The target was the Flavin reductase like domain-containing protein.

Target sequence: MLETEDFKPVDLKKAYAMIKSPAVVATKGEKFYNLTPYGWIMPLDYDPVTKVIFSSDPDHQAVANIKRTGEFAVAIPLDPALPFIEQTGSVSNADVDKFDLFKIDAEKASVVDVMLPKDKISGWIEFKFIRSVTEGSVELIMGQAVAAYSR

Starting minibinder sequence: GKIYQALVVIKNKEDPDDLKIFWVEFRTLKEAAKKVDKILEKHGLKDPKLITKKVTLGGRYINLLFKKGKYMISIPIFM

Folding the sequences together gives this model.
């Protein structure tokens, strides 16, 4: 997949409606781009733009990646039962290229530096990291939308 | 019975540092609604406007987004 012709821009005030569980968070690791599925993901705000909040194990590589790069994307799977969701969630080793291991086609996002499994998703939202908060045993990550696409 | 979890996130649109987070444990959705209502009442947020409701995973995930004045209230519920 060399193009995103099937996807159209989504108004950043309306993108919050795309957010549902499960979703897959795309980040850039020090060695490889990463995909991590999350269940505890929800809209936080819609005006002036969509904001997201999601709950992660603080030790997930996605958390370290987001804190280092300041950006991530949330991809909405076409189906919650797609194999890549469980597959990418089963590996936590940052020295593993999940796209290669699971034969997931990687395509660039629009604004933020992450790779997306565009053939497996209905859309995605690109975020700049706002901040995170430690709450008990989890880290809550917040982002502000900068681009959104759906089909 | 089984214990489920929800989260109540109250965000002040005018003050990004004013963020309140409450975990809620419940056995039924009726119990969850009562606990959420008490939390909102204590913070002056009674009867907020529903912006969106998303139900996925066959009803095991419910996400509610509300607004009241300058506050956004996000409530994910997992069963």
């Amino acid at each position: 997949m060399l193009e995103t012709e099937d996807f159209k821009p989504v108004d950043l005030k309306k993108a919050y409606a795309m957010i549902k569980s499960p979703a897959v968070v795309a980040t850039k690791g020090e060695k490889f781009y990463n995909l991590t599925p999350y269940g505890w993901i929800m809209p936080l705000d819609y005006d002036p733009v969509t904001k997201v909040i999601f709950s992660s194990d603080p030790d997930h590589q996605a958390v370290a990646n987001i804190k280092r790069t300041g950006e991530f994307a949330v991809a909405i799977p076409l189906d919650p039962a797609l194999p890549f969701i469980e597959q990418t969630g089963s590996v936590s080793n940052a020295d593993v290229d999940k796209f290669d291991l699971f034969k997931i086609d990687a395509e660039k996002a629009s604004v933020v530096d992450v790779m997306l499994p565009k053939d497996k998703i209905s859309g995605w939202i690109e975020f700049k990291f706002i901040r995170s908060v430690t709450e008990g045993s989890v880290e809550l990550i917040m982002g502000q939308a900068v681009a959104a696409y759906s089909r | 019975g089984k214990i489920y979890q929800a989260l109540v996130v109250i965000k002040n649109k005018e003050d990004p540092d004013d963020l309140k987070i409450f975990w809620v444990e419940f056995r039924t959705l009726k119990e969850a609604a009562k606990k959420v209502d008490k939390i909102l009442e204590k913070h002056g947020l009674k009867d907020p406007k529903l912006i969106t409701k998303k139900v996925t995973l066959g009803g095991r995930y419910i996400n509610l987004l509300f607004k009241k004045g300058k506050y956004m209230i996000s409530i994910p519920i997992f069963m």

All structures were predicted, and every judgment of binding was computed from their interfaces rather than measured.

With p.Leu7Tyr in the first round, the predicted association of the binder with the target deteriorated sharply. Leu7, on the binder's first strand, had only grazed target Trp40 and Leu140. The tyrosine variant could not be placed reliably on the target, so its contacts offered no explanation, although a larger, more polar side chain may have been hard to accommodate there. The starting design remained the current lead.

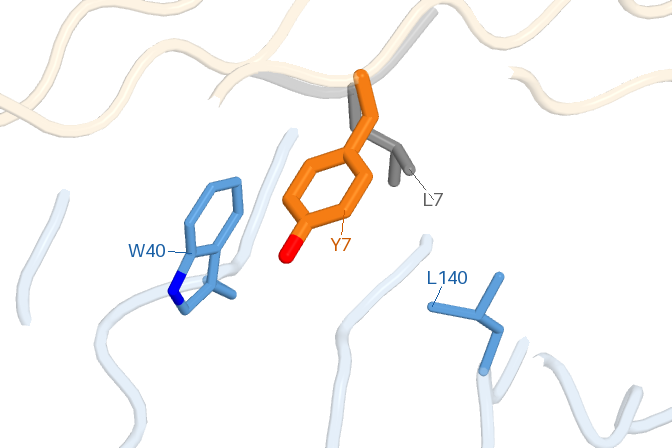
The p.Leu7Tyr variant laid onto the earlier pose, with the old side chain gray, the new one orange, and target Trp40 and Leu140 blue. Only one of the repeated predictions is pictured each time, with dashes for its possible hydrogen bonds; the text follows the consensus of the predictions, so the two can differ.

Taken on its own, p.Phe78Gln appeared to favor predicted binding strongly. On the fifth strand, phenylalanine had rested against target Gly39 and Trp40. Glutamine still lay against the tryptophan and also hydrogen-bonded to it, suggesting that this site rewarded a polar partner. Elsewhere, binder Leu7 settled against Trp40, while binder Tyr61 exchanged a hydrogen bond to the backbone of target Ile41 for contact with target Pro22 and Gly39. This variant became the current lead.

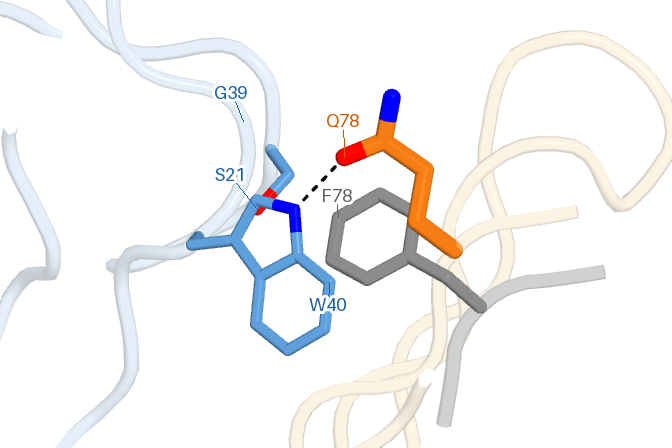
The p.Phe78Gln substitution beside target Ser21, Gly39 and Trp40.

Relative to the current lead, p.Leu19Met made the modelled interaction much weaker. Leu19, on the second strand, had leaned on target Met142, and methionine kept that contact while also reaching target Val133. The contacts therefore did not explain the loss, though the more compact, branched leucine may have fitted better. Leucine was retained.

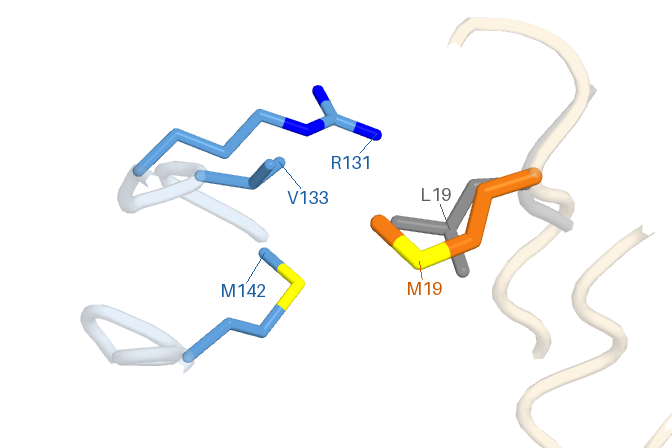
Position 19 in p.Leu19Met, with target Arg131, Val133 and Met142.

With p.Pro16Glu, the computed association improved. The backbone of this binder loop residue hydrogen-bonded to target Arg131 both before and after, and glutamate added a salt bridge to target Lys51. Binder Leu65 gained contact with target Leu44, while binder Leu7 lost its hold on target Trp40. An acid plausibly suited a spot where target Lys51 lay near binder Lys11, but release from proline's backbone constraint could also have helped. The substitution joined Gln78 in the current lead.

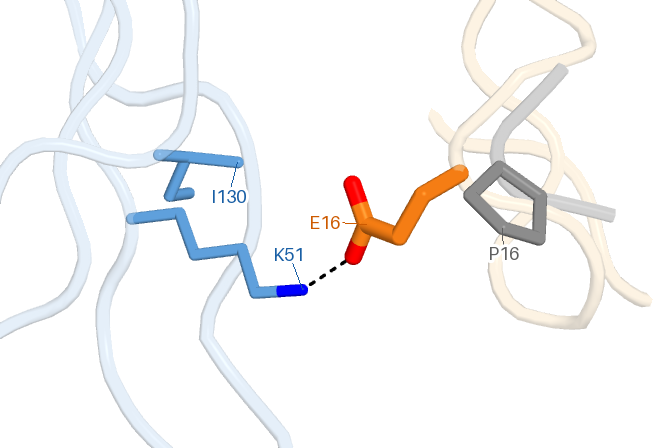
The p.Pro16Glu substitution near target Lys51 and Ile130.

By itself, p.Ile51Phe was predicted to disfavor binding heavily. Ile51, on the third strand, had nestled against target Tyr16 and Tyr46, whereas phenylalanine found no lasting contact and the binder shifted. Binder Leu65 took up those tyrosines, but binder Val9, Ile21 and Thr52 parted from target Ile53, Glu135 and Tyr16, respectively. The ring apparently could not use the space that suited isoleucine, and the variant was set aside.

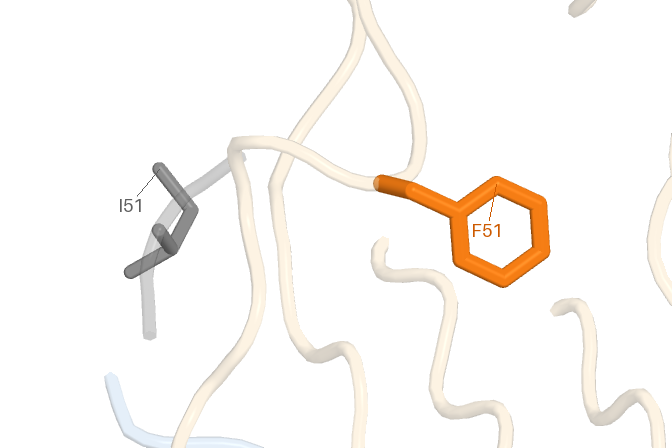
The p.Ile51Phe site, with the old binder laid onto the new pose and no target residue near enough to draw.

Compared with the current lead, p.Pro76Asn made the predicted interaction much stronger. Proline, on the fifth strand, had sat against target Trp40 and Met42. Asparagine preserved those contacts and added hydrogen bonds to target Ser21 and the backbone of target Gly39 and Ile41. Its amide, which can both donate and accept, probably satisfied polar groups that proline could not. Binder Leu7 regained Trp40 and, along with binder Val9, met Met42, although binder Asn63 lost a hydrogen bond to the Ile41 backbone. Asn76 was carried forward with Glu16 and Gln78.

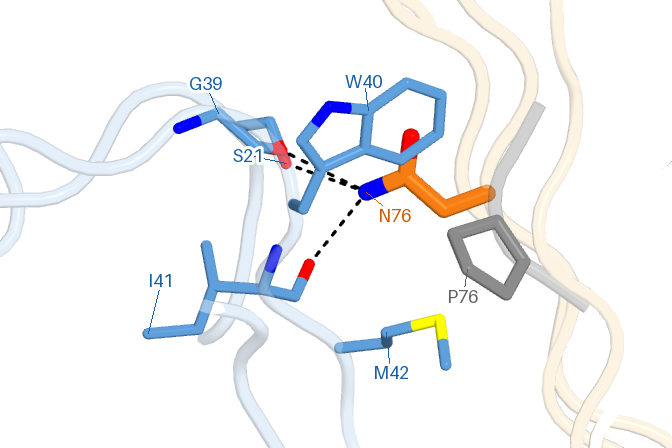
The p.Pro76Asn substitution among target Ser21, Gly39, Trp40, Ile41 and Met42.

With p.Ile21Trp in the next round, the modelled association seemed to hold. Isoleucine, on the second strand, had touched target Glu135 and Leu140. Tryptophan kept both, extended to target Val133 and hydrogen-bonded to Glu135. There was evidently room for an indole, but the added contacts brought no clear benefit, and the current lead kept Ile21.

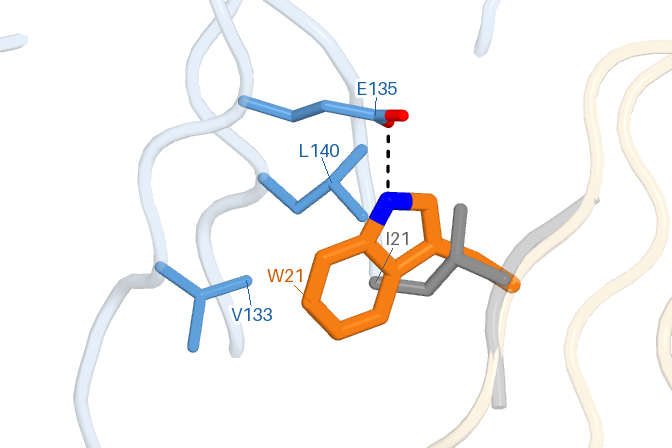
Position 21 in p.Ile21Trp, with target Val133, Glu135 and Leu140.

Considered alone, p.Ile51His appeared to disfavor computed binding severely. Histidine gave up isoleucine's contacts with target Tyr16 and Tyr46 and formed no stable replacement. Binder Leu65 reached Tyr16, but binder Val9 lost target Met42 and Ile53, and the bridge from binder Glu16 to target Lys51 disappeared. Since a polar ring and a nonpolar ring had both fared badly, the likely requirement was isoleucine's branched aliphatic shape. Ile51 stayed.

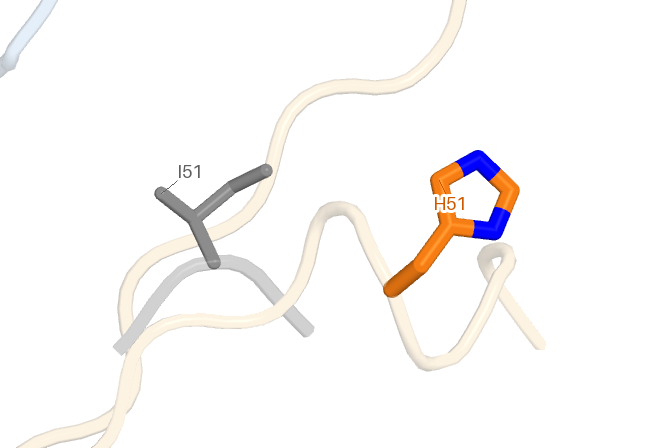
The p.Ile51His site, with the old binder laid onto the new pose and no target residue within drawing range.

Relative to the current lead, p.Tyr61Phe made the predicted interaction neither stronger nor weaker. Either ring at this fourth-strand position lay against target Ser21, Pro22 and Gly39. The aromatic surface thus seemed to supply the contact, with little help from the hydroxyl. Tyrosine was kept.

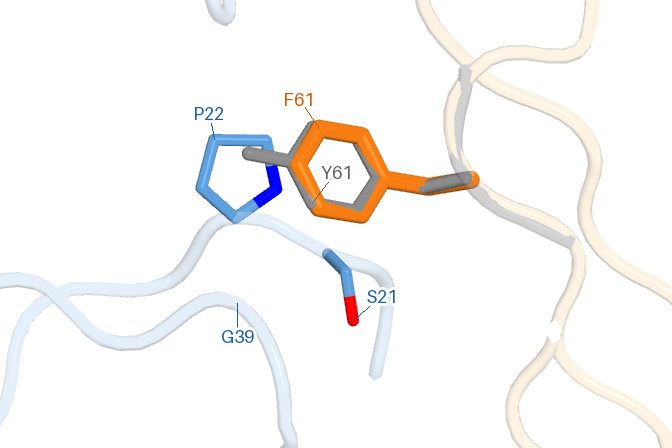
The p.Tyr61Phe substitution beside target Ser21, Pro22 and Gly39.

With p.Lys13Arg, the association was predicted to stay about level. Lysine, in a binder loop, had formed a salt bridge with target Asp45 and a hydrogen bond to the backbone of target Asp47. Arginine kept the bridge and rested against Asp45 but lacked the backbone bond. This exchange of positive side chains offered no advantage and was not adopted.

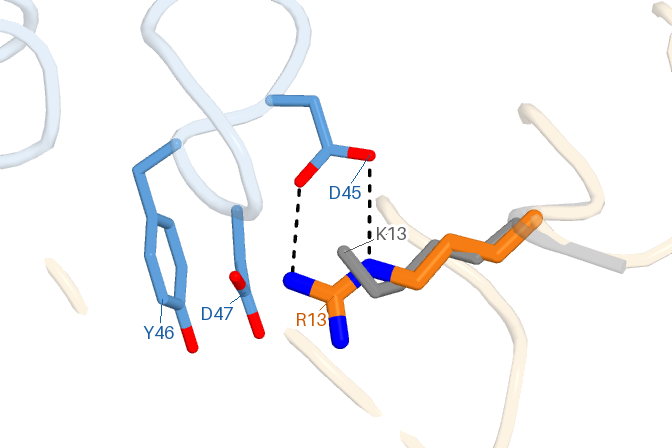
Position 13 in p.Lys13Arg, with target Asp45, Tyr46 and Asp47.

Taken on its own, p.Ala6Glu appeared neutral for modelled binding. Both alanine and glutamate at this first-strand position merely brushed target Trp40, which probably explained why a new charge was tolerated. Binder Asn63 gained hydrogen bonds to the backbone of target Ser21 and Ile41, and binder Leu65 met target Tyr16, without evident benefit. Alanine remained.

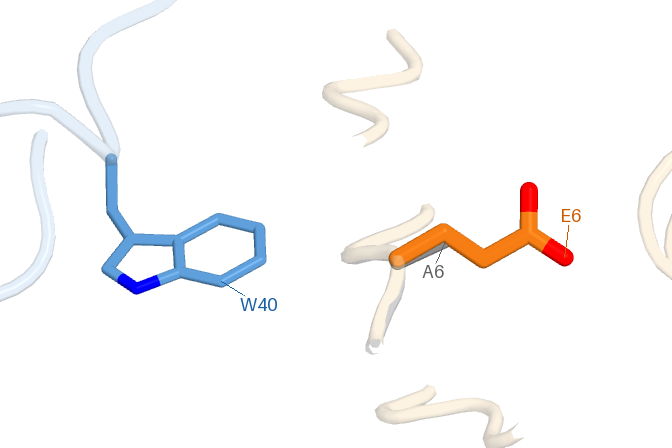
The p.Ala6Glu substitution near target Trp40.

Set against the current lead, p.Leu57Phe left the computed interaction about as strong as before. In the current lead this loop leucine touched target Pro80, and phenylalanine spread onto target Ala81 as well. The loop seemed able to house a larger hydrophobic group without profiting from it, so Leu57 was retained.

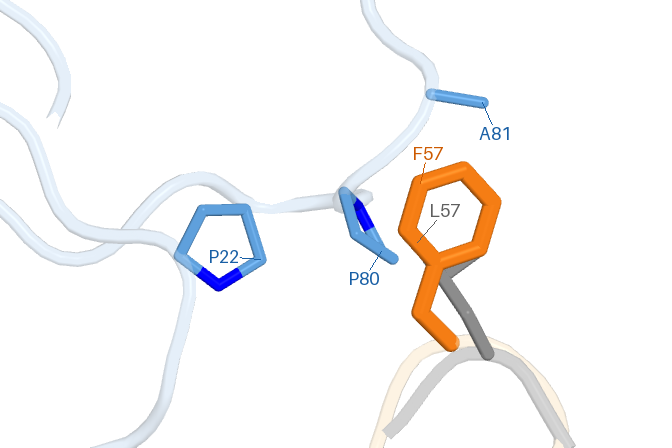
Position 57 in p.Leu57Phe, with target Pro22, Pro80 and Ala81.

With p.Trp23Phe, the predicted association held steady. Tryptophan, on the second strand, had lain against target Trp40 and Ser55, while the smaller ring contacted target Val138 instead. One patch of contact may have compensated for the other, or the position may have contributed little. The current lead was unchanged.

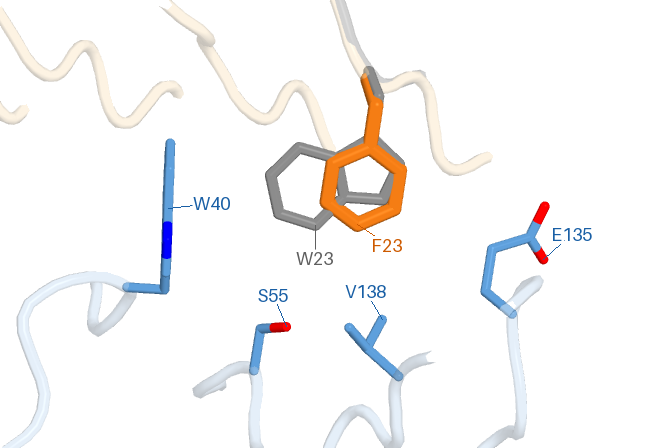
The p.Trp23Phe substitution among target Trp40, Ser55, Glu135 and Val138.

In isolation, p.Lys13Asn appeared to make little difference to predicted binding. The short, neutral side chain only skimmed target Asp45, losing lysine's salt bridge and its hydrogen bond to the backbone of target Asp47. The bridge between binder Glu16 and target Lys51 vanished too. These loop ion pairs therefore seemed dispensable, which cautioned against crediting the earlier gain at position 16 to charge alone. Lys13 was kept.

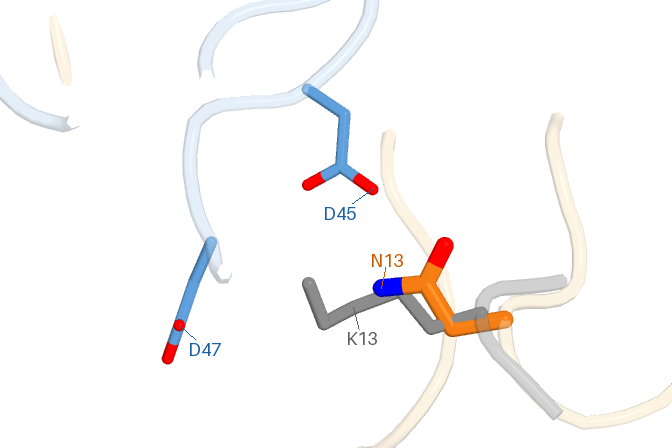
Position 13 in p.Lys13Asn, with target Asp45 and Asp47.

Relative to the current lead, p.Lys54Asp neither strengthened nor weakened the modelled interaction. Lysine, on the third strand, had touched target Ala17 and Lys20 and hydrogen-bonded to the Ala17 backbone. Aspartate left Ala17 but formed a salt bridge with Lys20, while binder Asn63 gained contacts with target Ile41 and Met42. The charge reversal apparently traded interactions of similar worth and was not carried forward.

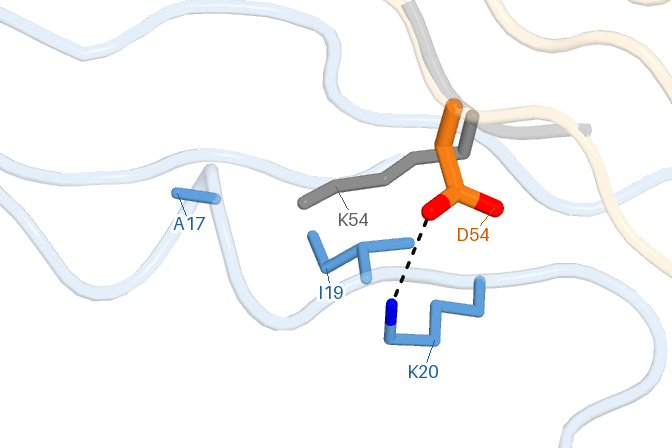
The p.Lys54Asp substitution beside target Ala17, Ile19 and Lys20.

With p.Lys13Gln, the computed association seemed unchanged. Glutamine lay against target Asp45 and hydrogen-bonded to it, in place of lysine's salt bridge and backbone bond, and binder Glu16 again lost its bridge to target Lys51. Binder Lys11 gained close contact with Asp45. Together with the arginine and asparagine rounds, this suggested that position 13 needed no positive charge. The current lead stood.

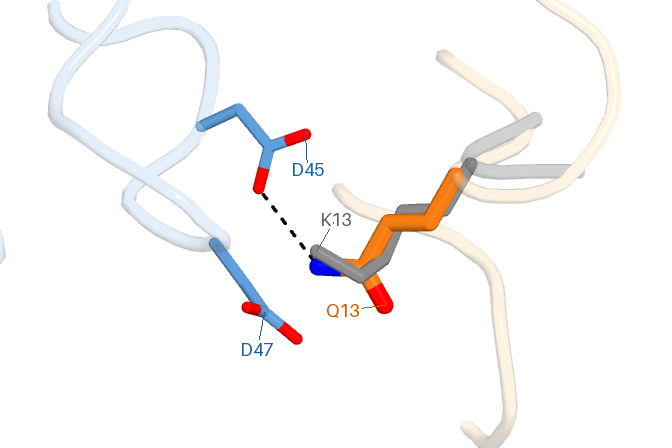
Position 13 in p.Lys13Gln, with target Asp45 and Asp47.

The best design of the series was p.Pro16Glu + p.Pro76Asn + p.Phe78Gln, which had a confidently modelled interface and was predicted to bind far better than the start.

Its sequence was: GKIYQALVVIKNKEDEDDLKIFWVEFRTLKEAAKKVDKILEKHGLKDPKLITKKVTLGGRYINLLFKKGKYMISINIQM

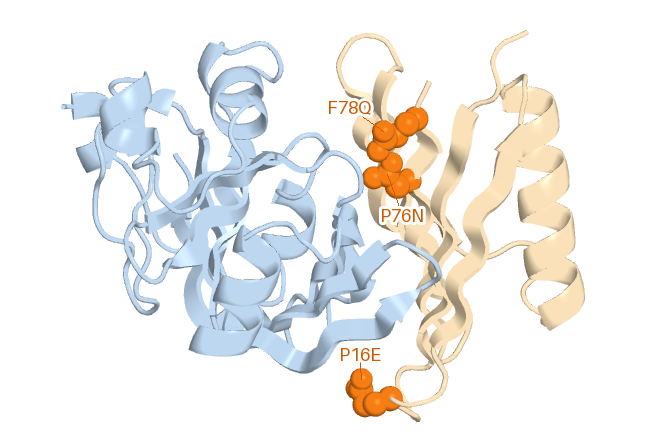
The whole final complex, with the target pale blue, the binder pale orange and the side chains that differ from the start as orange spheres.

The predictions favored, above all, amide side chains on the binder's fifth strand. Asn76 and Gln78 maintained contact with target Trp40 while together supplying hydrogen bonds to target Ser21 and the backbone of Gly39 and Ile41. Aliphatic residues were preferred at binder Leu7 and Leu19, beside target Met42, and at Ile51, against target Tyr16 and Tyr46. Glutamate was favored over proline at binder position 16, although its salt bridge did not seem essential.

The choices to avoid, on these predictions, were tyrosine at binder position 7, methionine at 19, and phenylalanine or histidine at 51. Positions 6, 13, 21, 23, 54, 57 and 61 tolerated the alternatives tried without improving. Added bulk or extra contacts alone were no guide to predicted binding, whose largest gains came with hydrogen bonds around target Trp40 that left the close fit against it intact.